Mutating a helical minibinder against a bacterial metanogen output domain-containing protein

The binder covered a largely hydrophobic surface near the target's N-terminus, formed by two helices and the loop between them, with charged side chains around the rim. The 69-residue minibinder lay across this patch using its own helices 1 and 3. All structures and binding effects described here were inferred by computation, and none was observed in an experiment.

Target sequence (possibly one domain of the full protein): MSKRHKVQWLVDLLKGVQGHIDEKKLAELLEERGRACIGASYIQKAKDAAKGAKDTEEFLDNFEKVYPMLHREGDKVYVVYPECYCPGMKGFKGEVPYSYCYCSVGWVKEMFEQALKRPIEVELEASVLRGDDACRLRVLL

Starting binder: NDEEYEEEEEILQELLEEFREAIKNGSRRELEELYRRVKEIFEENEDDVDFAEMLKFLLMAIELILAQQ

Mutations always refer to the binder. Each step was made on the current lead, the best design up to that point, and was compared with it.

Step 1. I23G removed a helix 1 side chain that rested against the target's His20. The predicted effect was strongly negative. Gly23 hardly reached His20, and the binder's Gln68 lost its hydrogen bond to that residue's backbone, although binder Ile65 moved into contact with the histidine. Glycine probably cost both packing and helix stability.

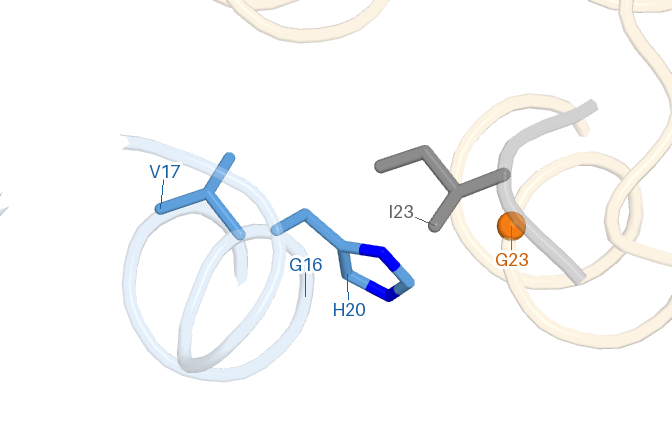
I23G beside target Gly16, Val17 and His20, with the old side chain in gray, the new residue in orange and the target in blue. The close-ups each come from a single predicted structure, whose polar contacts are dashed; the description keeps to bonds found in a majority of the models.

Step 2. Y5H/L16A/F19H changed helix 1, where Tyr5 grazed the target's Met1, Leu16 lay against its Trp9, Asp12 and Leu13, and Phe19 covered its Leu13 and Val17. Together they had a negative predicted effect. His5 still grazed Met1, but Ala16 kept only Trp9 and His19 only Leu13. Thinner hydrophobic cover was the likely cause, though no single mutation could be blamed.

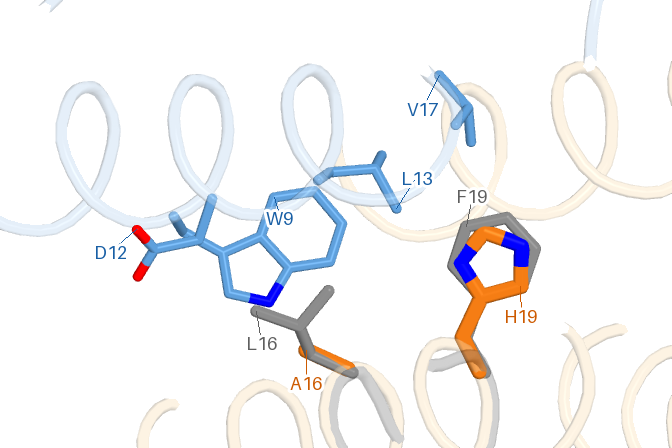
L16A and F19H with target Trp9, Asp12, Leu13 and Val17.

Step 3. Y5E put an acid in place of the tyrosine that brushed the target's Met1. The predicted effect was neutral, and the starting design remained the lead. Glu5 touched Met1 just as lightly, suggesting that this peripheral position contributed little.

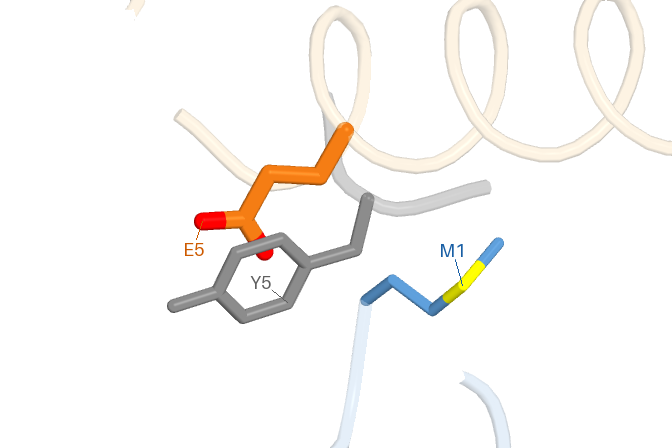
Y5E near target Met1.

Step 4. I23L exchanged the isoleucine on the target's His20 for its isomer. Predicted binding was essentially unchanged. Leu23 kept the contact, so, taken with step 1, the position seemed to need nonpolar bulk more than a particular branching pattern.

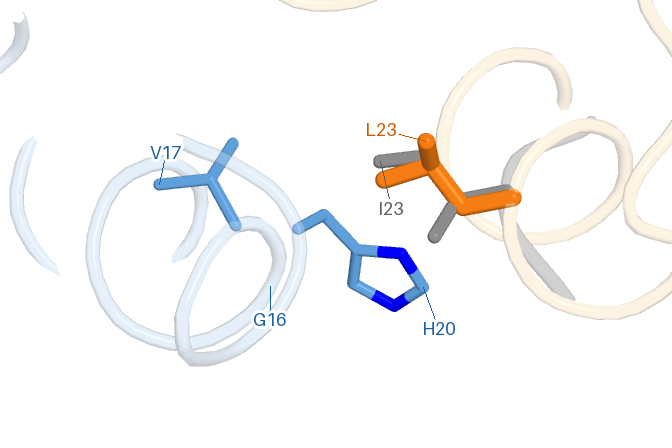
I23L with target Gly16, Val17 and His20.

Step 5. L16I/F57T/A61Q altered the middle of the interface. Leu16 sat on the target's Trp9, Asp12 and Leu13. On helix 3, Phe57 lay among target Leu10, Leu13, Leu29, Leu30 and Arg33, while Ala61 just reached target Leu13, Ile21 and Leu29. The predicted effect was strongly negative. The binder could not be placed reliably, so its new contacts were unknown. Removing an aromatic ring and adding a polar amide plausibly left the leucine-rich surface without a suitable partner.

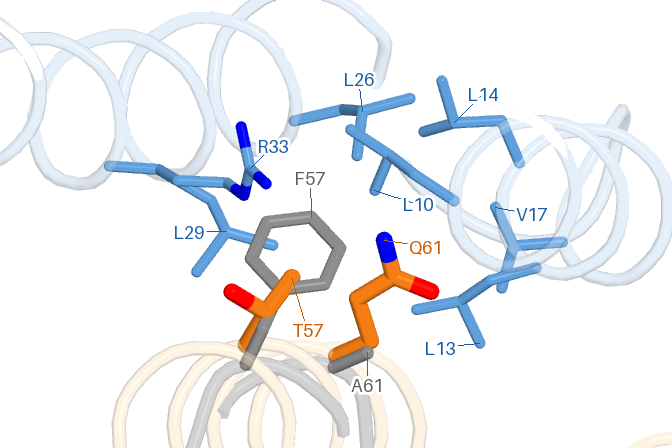
F57T and A61Q with target residues including Leu10, Leu13, Leu29 and Arg33.

Step 6. M60R replaced a helix 3 methionine that leaned on the target's Leu29. Here the predicted effect was positive, and the variant became the current lead. Arg60 kept the Leu29 contact and added a salt bridge to target Glu32. Arginine probably suited this rim site because its aliphatic stem could cover the leucine while its charged tip reached the acid.

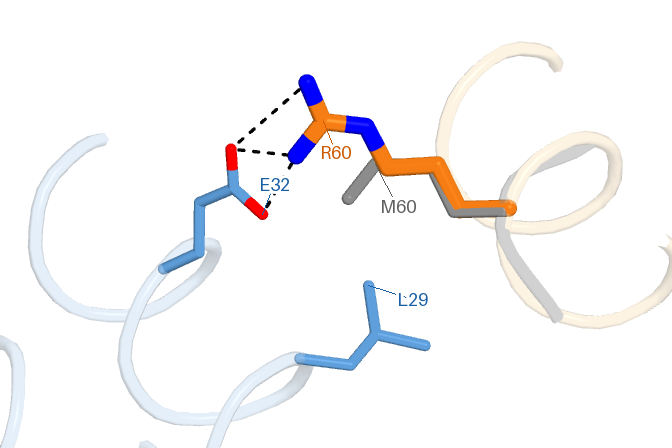
M60R with target Leu29 and Glu32.

Step 7. Q68K changed the end of helix 3, where Gln68 hydrogen-bonded to the backbone of target His20 and Asp22 and lay against Ile21 and Asp22. The predicted effect was negligible, so the lead kept glutamine. Lys68 lacked those hydrogen bonds but rested on His20 and Ile21, and binder Ile65 also met His20. The added packing may have offset the loss.

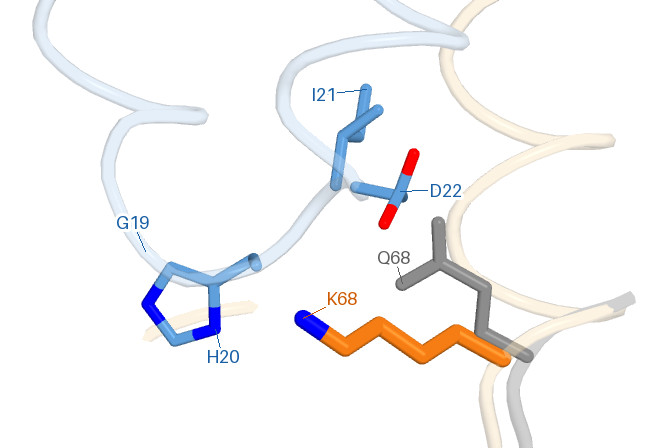
Q68K along the target loop from Gly19 to Asp22.

Step 8. D50E lengthened the helix 3 acid that formed a salt bridge with the target's Lys6. This was neutral for predicted binding. Glu50 kept the bridge and added some packing on the lysine, whose flexible side chain could presumably accommodate either length.

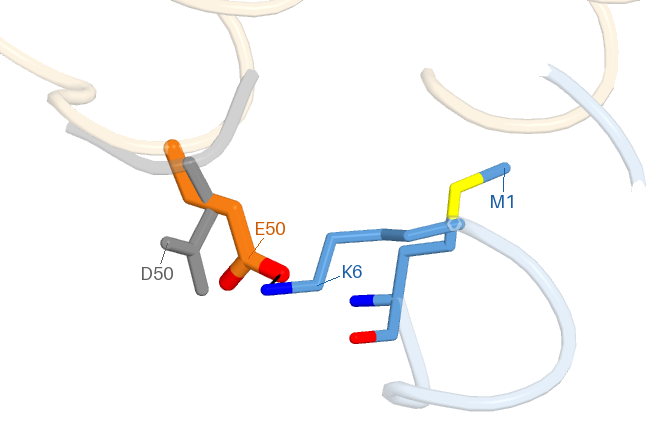
D50E with target Met1 and Lys6.

Step 9. F57W/A61W/I65M reshaped helix 3. Phe57 occupied the target's leucine cluster, Ala61 skimmed its Leu13, Ile21 and Leu29, and Ile65 touched its Ile21. The combination had a negative predicted effect. Trp61 reached widely across target Leu13, Leu14, Val17, Leu26, Leu29 and Leu30, and Met65 met Val17, His20 and Ile21, but Trp57 retained only Leu29 and Arg33. The tryptophans may have competed for one hollow, with the new contacts failing to replace the phenylalanine's fit.

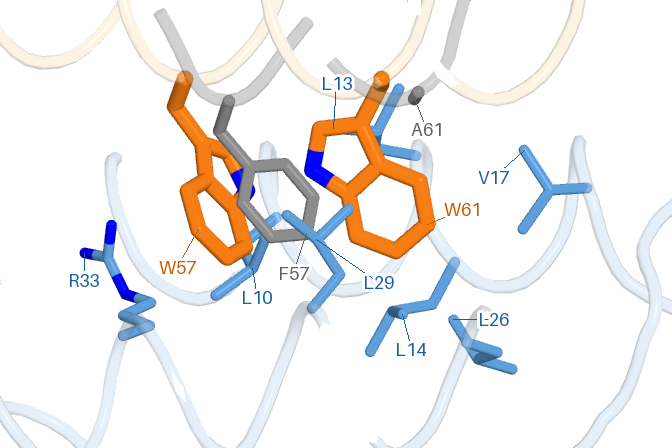
F57W and A61W with target residues including Leu10, Leu13, Leu14, Leu26, Leu29 and Arg33.

Step 10. L16I/M54K/Q68S replaced Leu16 on the target's Trp9, Asp12 and Leu13, Met54 on its Met1, Lys6 and Trp9, and Gln68 on its His20–Asp22 loop. The net predicted effect was neutral, and none was kept. Ile16 lost Leu13, Lys54 held only Trp9, and Ser68 barely reached His20. Perhaps in compensation, binder Phe57 gained target Trp9 and binder Gln13 gained target Arg4. Since L16I was tolerated here, F57T and A61Q became the likelier culprits in step 5.

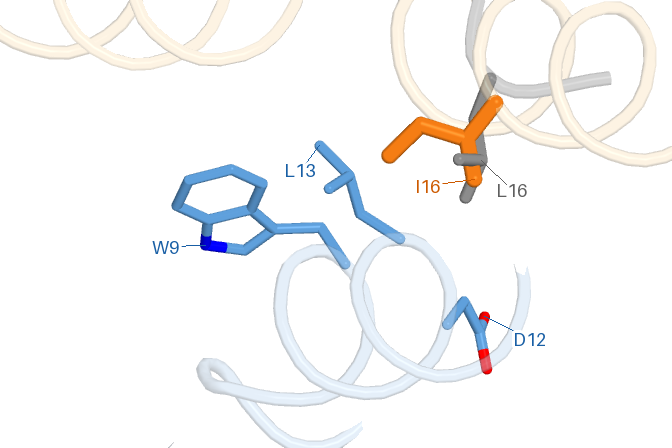
L16I with target Trp9, Asp12 and Leu13.

Step 11. R60K swapped the arginine that spanned the target's Leu29 and Glu32 for lysine. No appreciable effect was predicted, and Arg60 stayed. Lys60 preserved both the packing and the salt bridge, suggesting that a positive charge on a long stem was the useful feature.

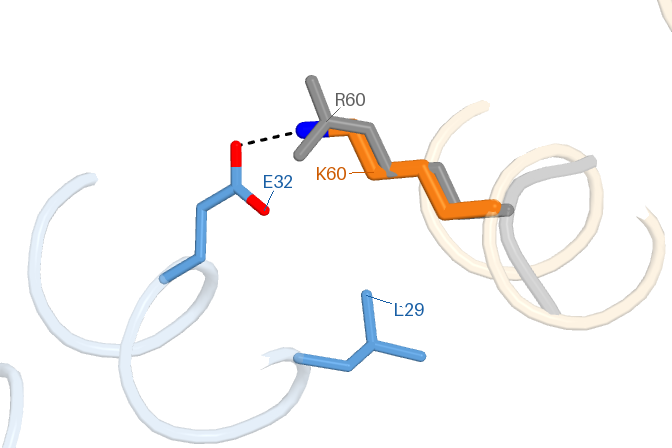
R60K with target Leu29 and Glu32.

Step 12. A61V enlarged the alanine lying just short of the target's Leu13, Ile21 and Leu29. Its predicted effect was neutral. Val61 made similarly light contact and also brushed target Val17. There was apparently room for a slightly larger nonpolar group, but little to gain from it.

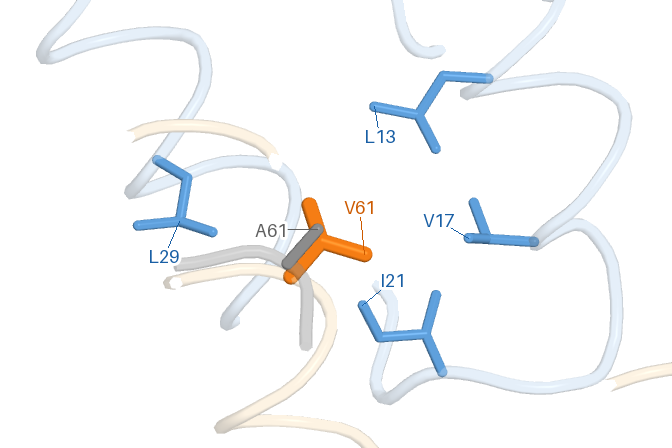
A61V with target Leu13, Val17, Ile21 and Leu29.

Step 13. F19S/R20K/L58F touched both helices. Phe19 covered the target's Leu13 and Val17, Arg20 lay on its Asp12 and hydrogen-bonded to that backbone, and Leu58 met its Trp9. Overall the predicted effect was neutral, leaving the lead unchanged. Neither Ser19 nor Lys20 held a stable contact, but Phe58 spanned Trp9 and Leu13, and binder Ile65 reached Val17. Helix 3 may have taken over the surface that helix 1 gave up.

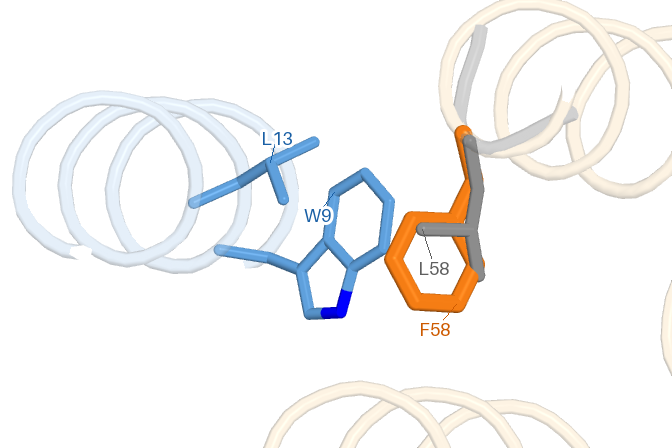
L58F with target Trp9 and Leu13.

Step 14. Q13N shortened a helix 1 glutamine that only grazed the target's Trp9. Predicted binding stayed level. Asn13 formed a hydrogen bond to target His5, while the binder's Glu9 lost its own bond to His5 and found the backbone of target Ser2. This looked like an even trade among exposed polar contacts.

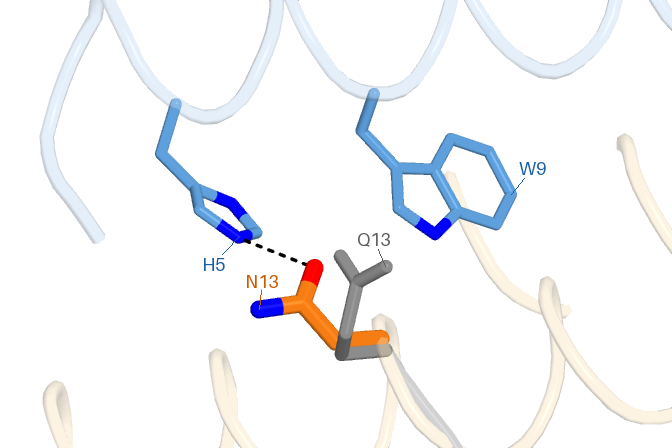
Q13N with target His5 and Trp9.

Step 15. L12I/E53R/M54G acted near the target's N-terminus. Leu12 lay on target Met1 and Trp9, with a backbone hydrogen bond to Trp9. Glu53 had no lasting contact, and Met54 sat on target Met1, Lys6 and Trp9. The predicted effect was negative. The binder shifted, Ile12 and Gly54 made only faint contact, and binder Leu16 left Trp9. Arg53 reached target Ala36 and Cys37 but also came close to the like-charged Arg33. Uncovering Trp9, charge repulsion and a mid-helix glycine could each have contributed.

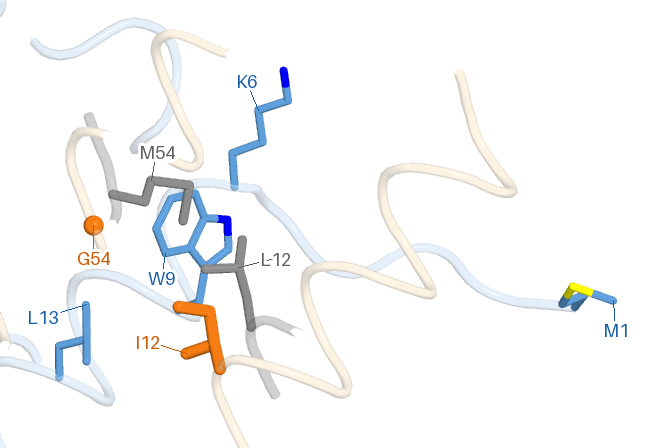
L12I and M54G with target Met1, Lys6, Trp9 and Leu13.

Step 16. Y5E/F19R/R20F replaced Tyr5 near the target's Met1, Phe19 on its Leu13 and Val17, and Arg20 on its Asp12. A strongly negative effect was predicted. Arg19 touched Leu13 and hydrogen-bonded to its backbone but lost Val17, while Phe20 left Asp12 for target Gly16. Y5E alone had been neutral, which pointed to the other two. Because step 13 had tolerated losing Phe19 and Arg20, albeit alongside L58F, the incoming residues may have been the problem, with a charge now over hydrophobic surface and a ring at a polar site.

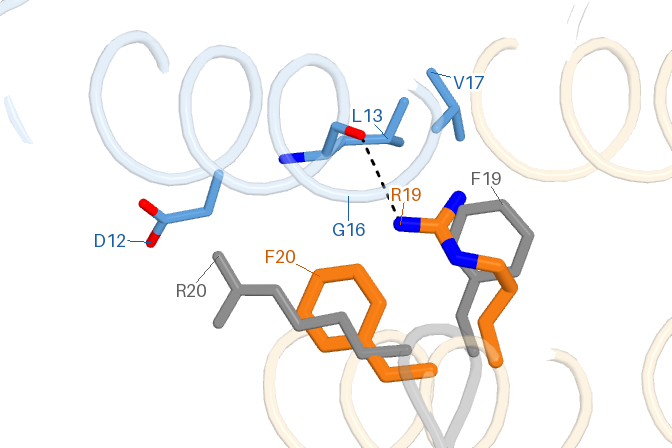
F19R and R20F with target Asp12, Leu13, Gly16 and Val17.

Step 17. D50N removed the charge that paired with the target's Lys6. The predicted effect was negligible. Asn50 scarcely touched the lysine, so this salt bridge, probably well exposed to water, appeared dispensable.

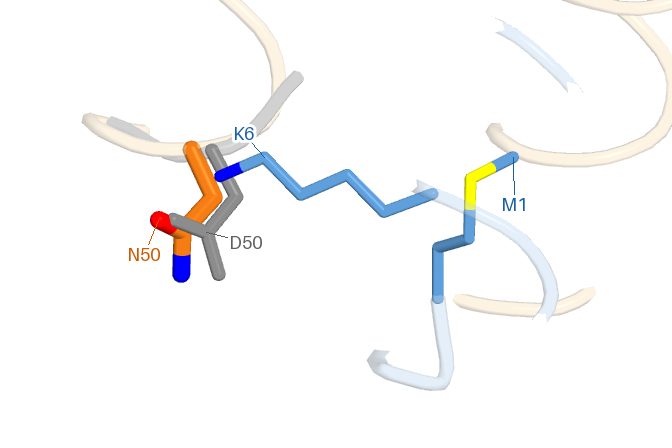
D50N with target Met1 and Lys6.

Step 18. I23T/R60Y/Q68M replaced Ile23 on the target's His20, Arg60 on its Leu29 and Glu32, and Gln68 on its His20–Asp22 loop. The predicted effect proved strongly negative. Thr23 still met His20, but Tyr60 kept only Leu29, Met68 kept only Ile21, and binder Phe57 slipped off target Leu30. Losing the Glu32 salt bridge probably contributed. Gln68's hydrogen bonds had been expendable in steps 7 and 10, and the contacts did not fully explain so large a drop.

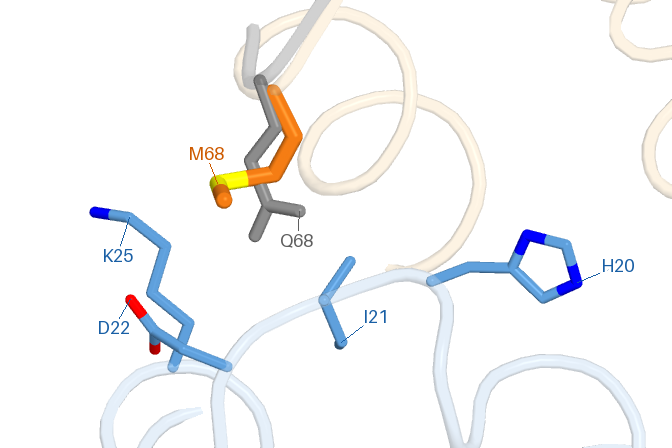
Q68M with target His20, Ile21, Asp22 and Lys25.

Step 19. Q13H/M54K/I65V replaced Gln13, which grazed the target's Trp9, Met54, which lay on its Met1, Lys6 and Trp9, and Ile65, which touched its Ile21. The set had a positive predicted effect and became the current lead. His13 packed against target Arg4 and hydrogen-bonded to it, Lys54 kept Trp9, and Val65 met both Val17 and Ile21. Binder Phe57 gained Trp9 and Ala61 settled onto Leu13, while binder Glu9 and Leu12 released Met1. Helix 3 may have seated more closely. M54K had also appeared in the neutral step 10, which hinted at a role for the other two, but none was tested alone.

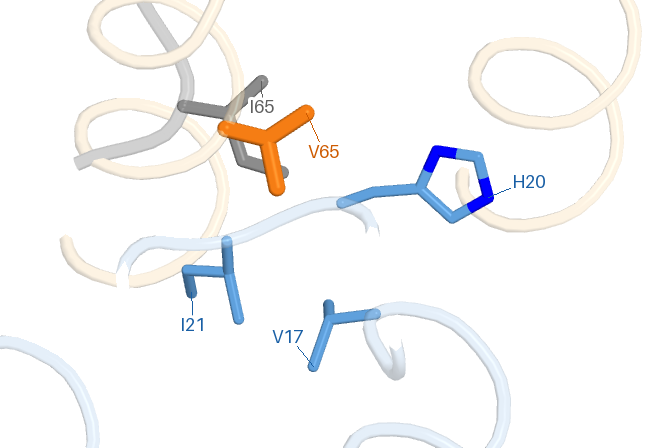
I65V with target Val17, His20 and Ile21.

The step 19 design was the best overall, carrying Q13H/M54K/M60R/I65V. Its predicted binding was far better than that of the starting design, and its interface was modelled with confidence.

Final binder: NDEEYEEEEEILHELLEEFREAIKNGSRRELEELYRRVKEIFEENEDDVDFAEKLKFLLRAIELVLAQQ

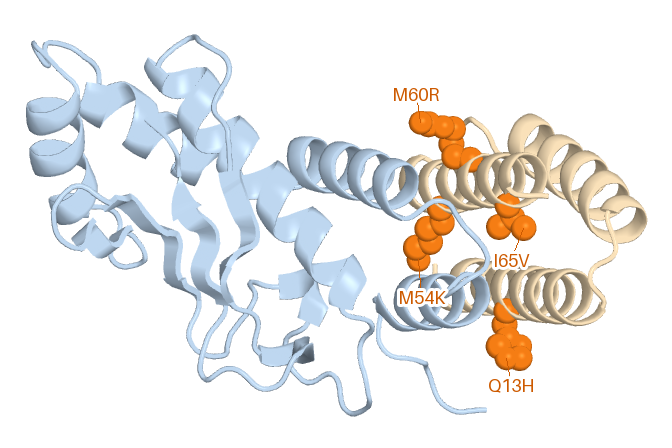
The final complex, with the target in pale blue, the binder in pale orange and the side chains that differ from the start as orange spheres.

The predictions favored a binder that covered the target's hydrophobic strip of Trp9, Leu10, Leu13, Val17, Ile21, Leu29 and Leu30. At its center they favored binder Phe57 with a small nonpolar residue at 61, although Phe57 was never mutated alone. Around these, Leu12, Leu16, Phe19, Leu58, Leu64 and Val65 supplied nonpolar packing, and the stem of Lys54 lay on target Trp9. Binder position 23 did best with isoleucine or leucine against target His20, and position 60 with arginine or lysine reaching across target Leu29 to Glu32. His13 beside target Arg4 belonged to the best combination, while binder positions 5, 50 and 68 tolerated polar substitutions.

The clearest thing to avoid was glycine at 23. From combined mutations, the predictions also argued against polar residues or paired tryptophans at 57 and 61, reduced hydrophobic cover at both 16 and 19, arginine at 19 with phenylalanine at 20, and changes that uncovered target Trp9, placed a positive charge beside target Arg33 or gave up the salt bridge to target Glu32.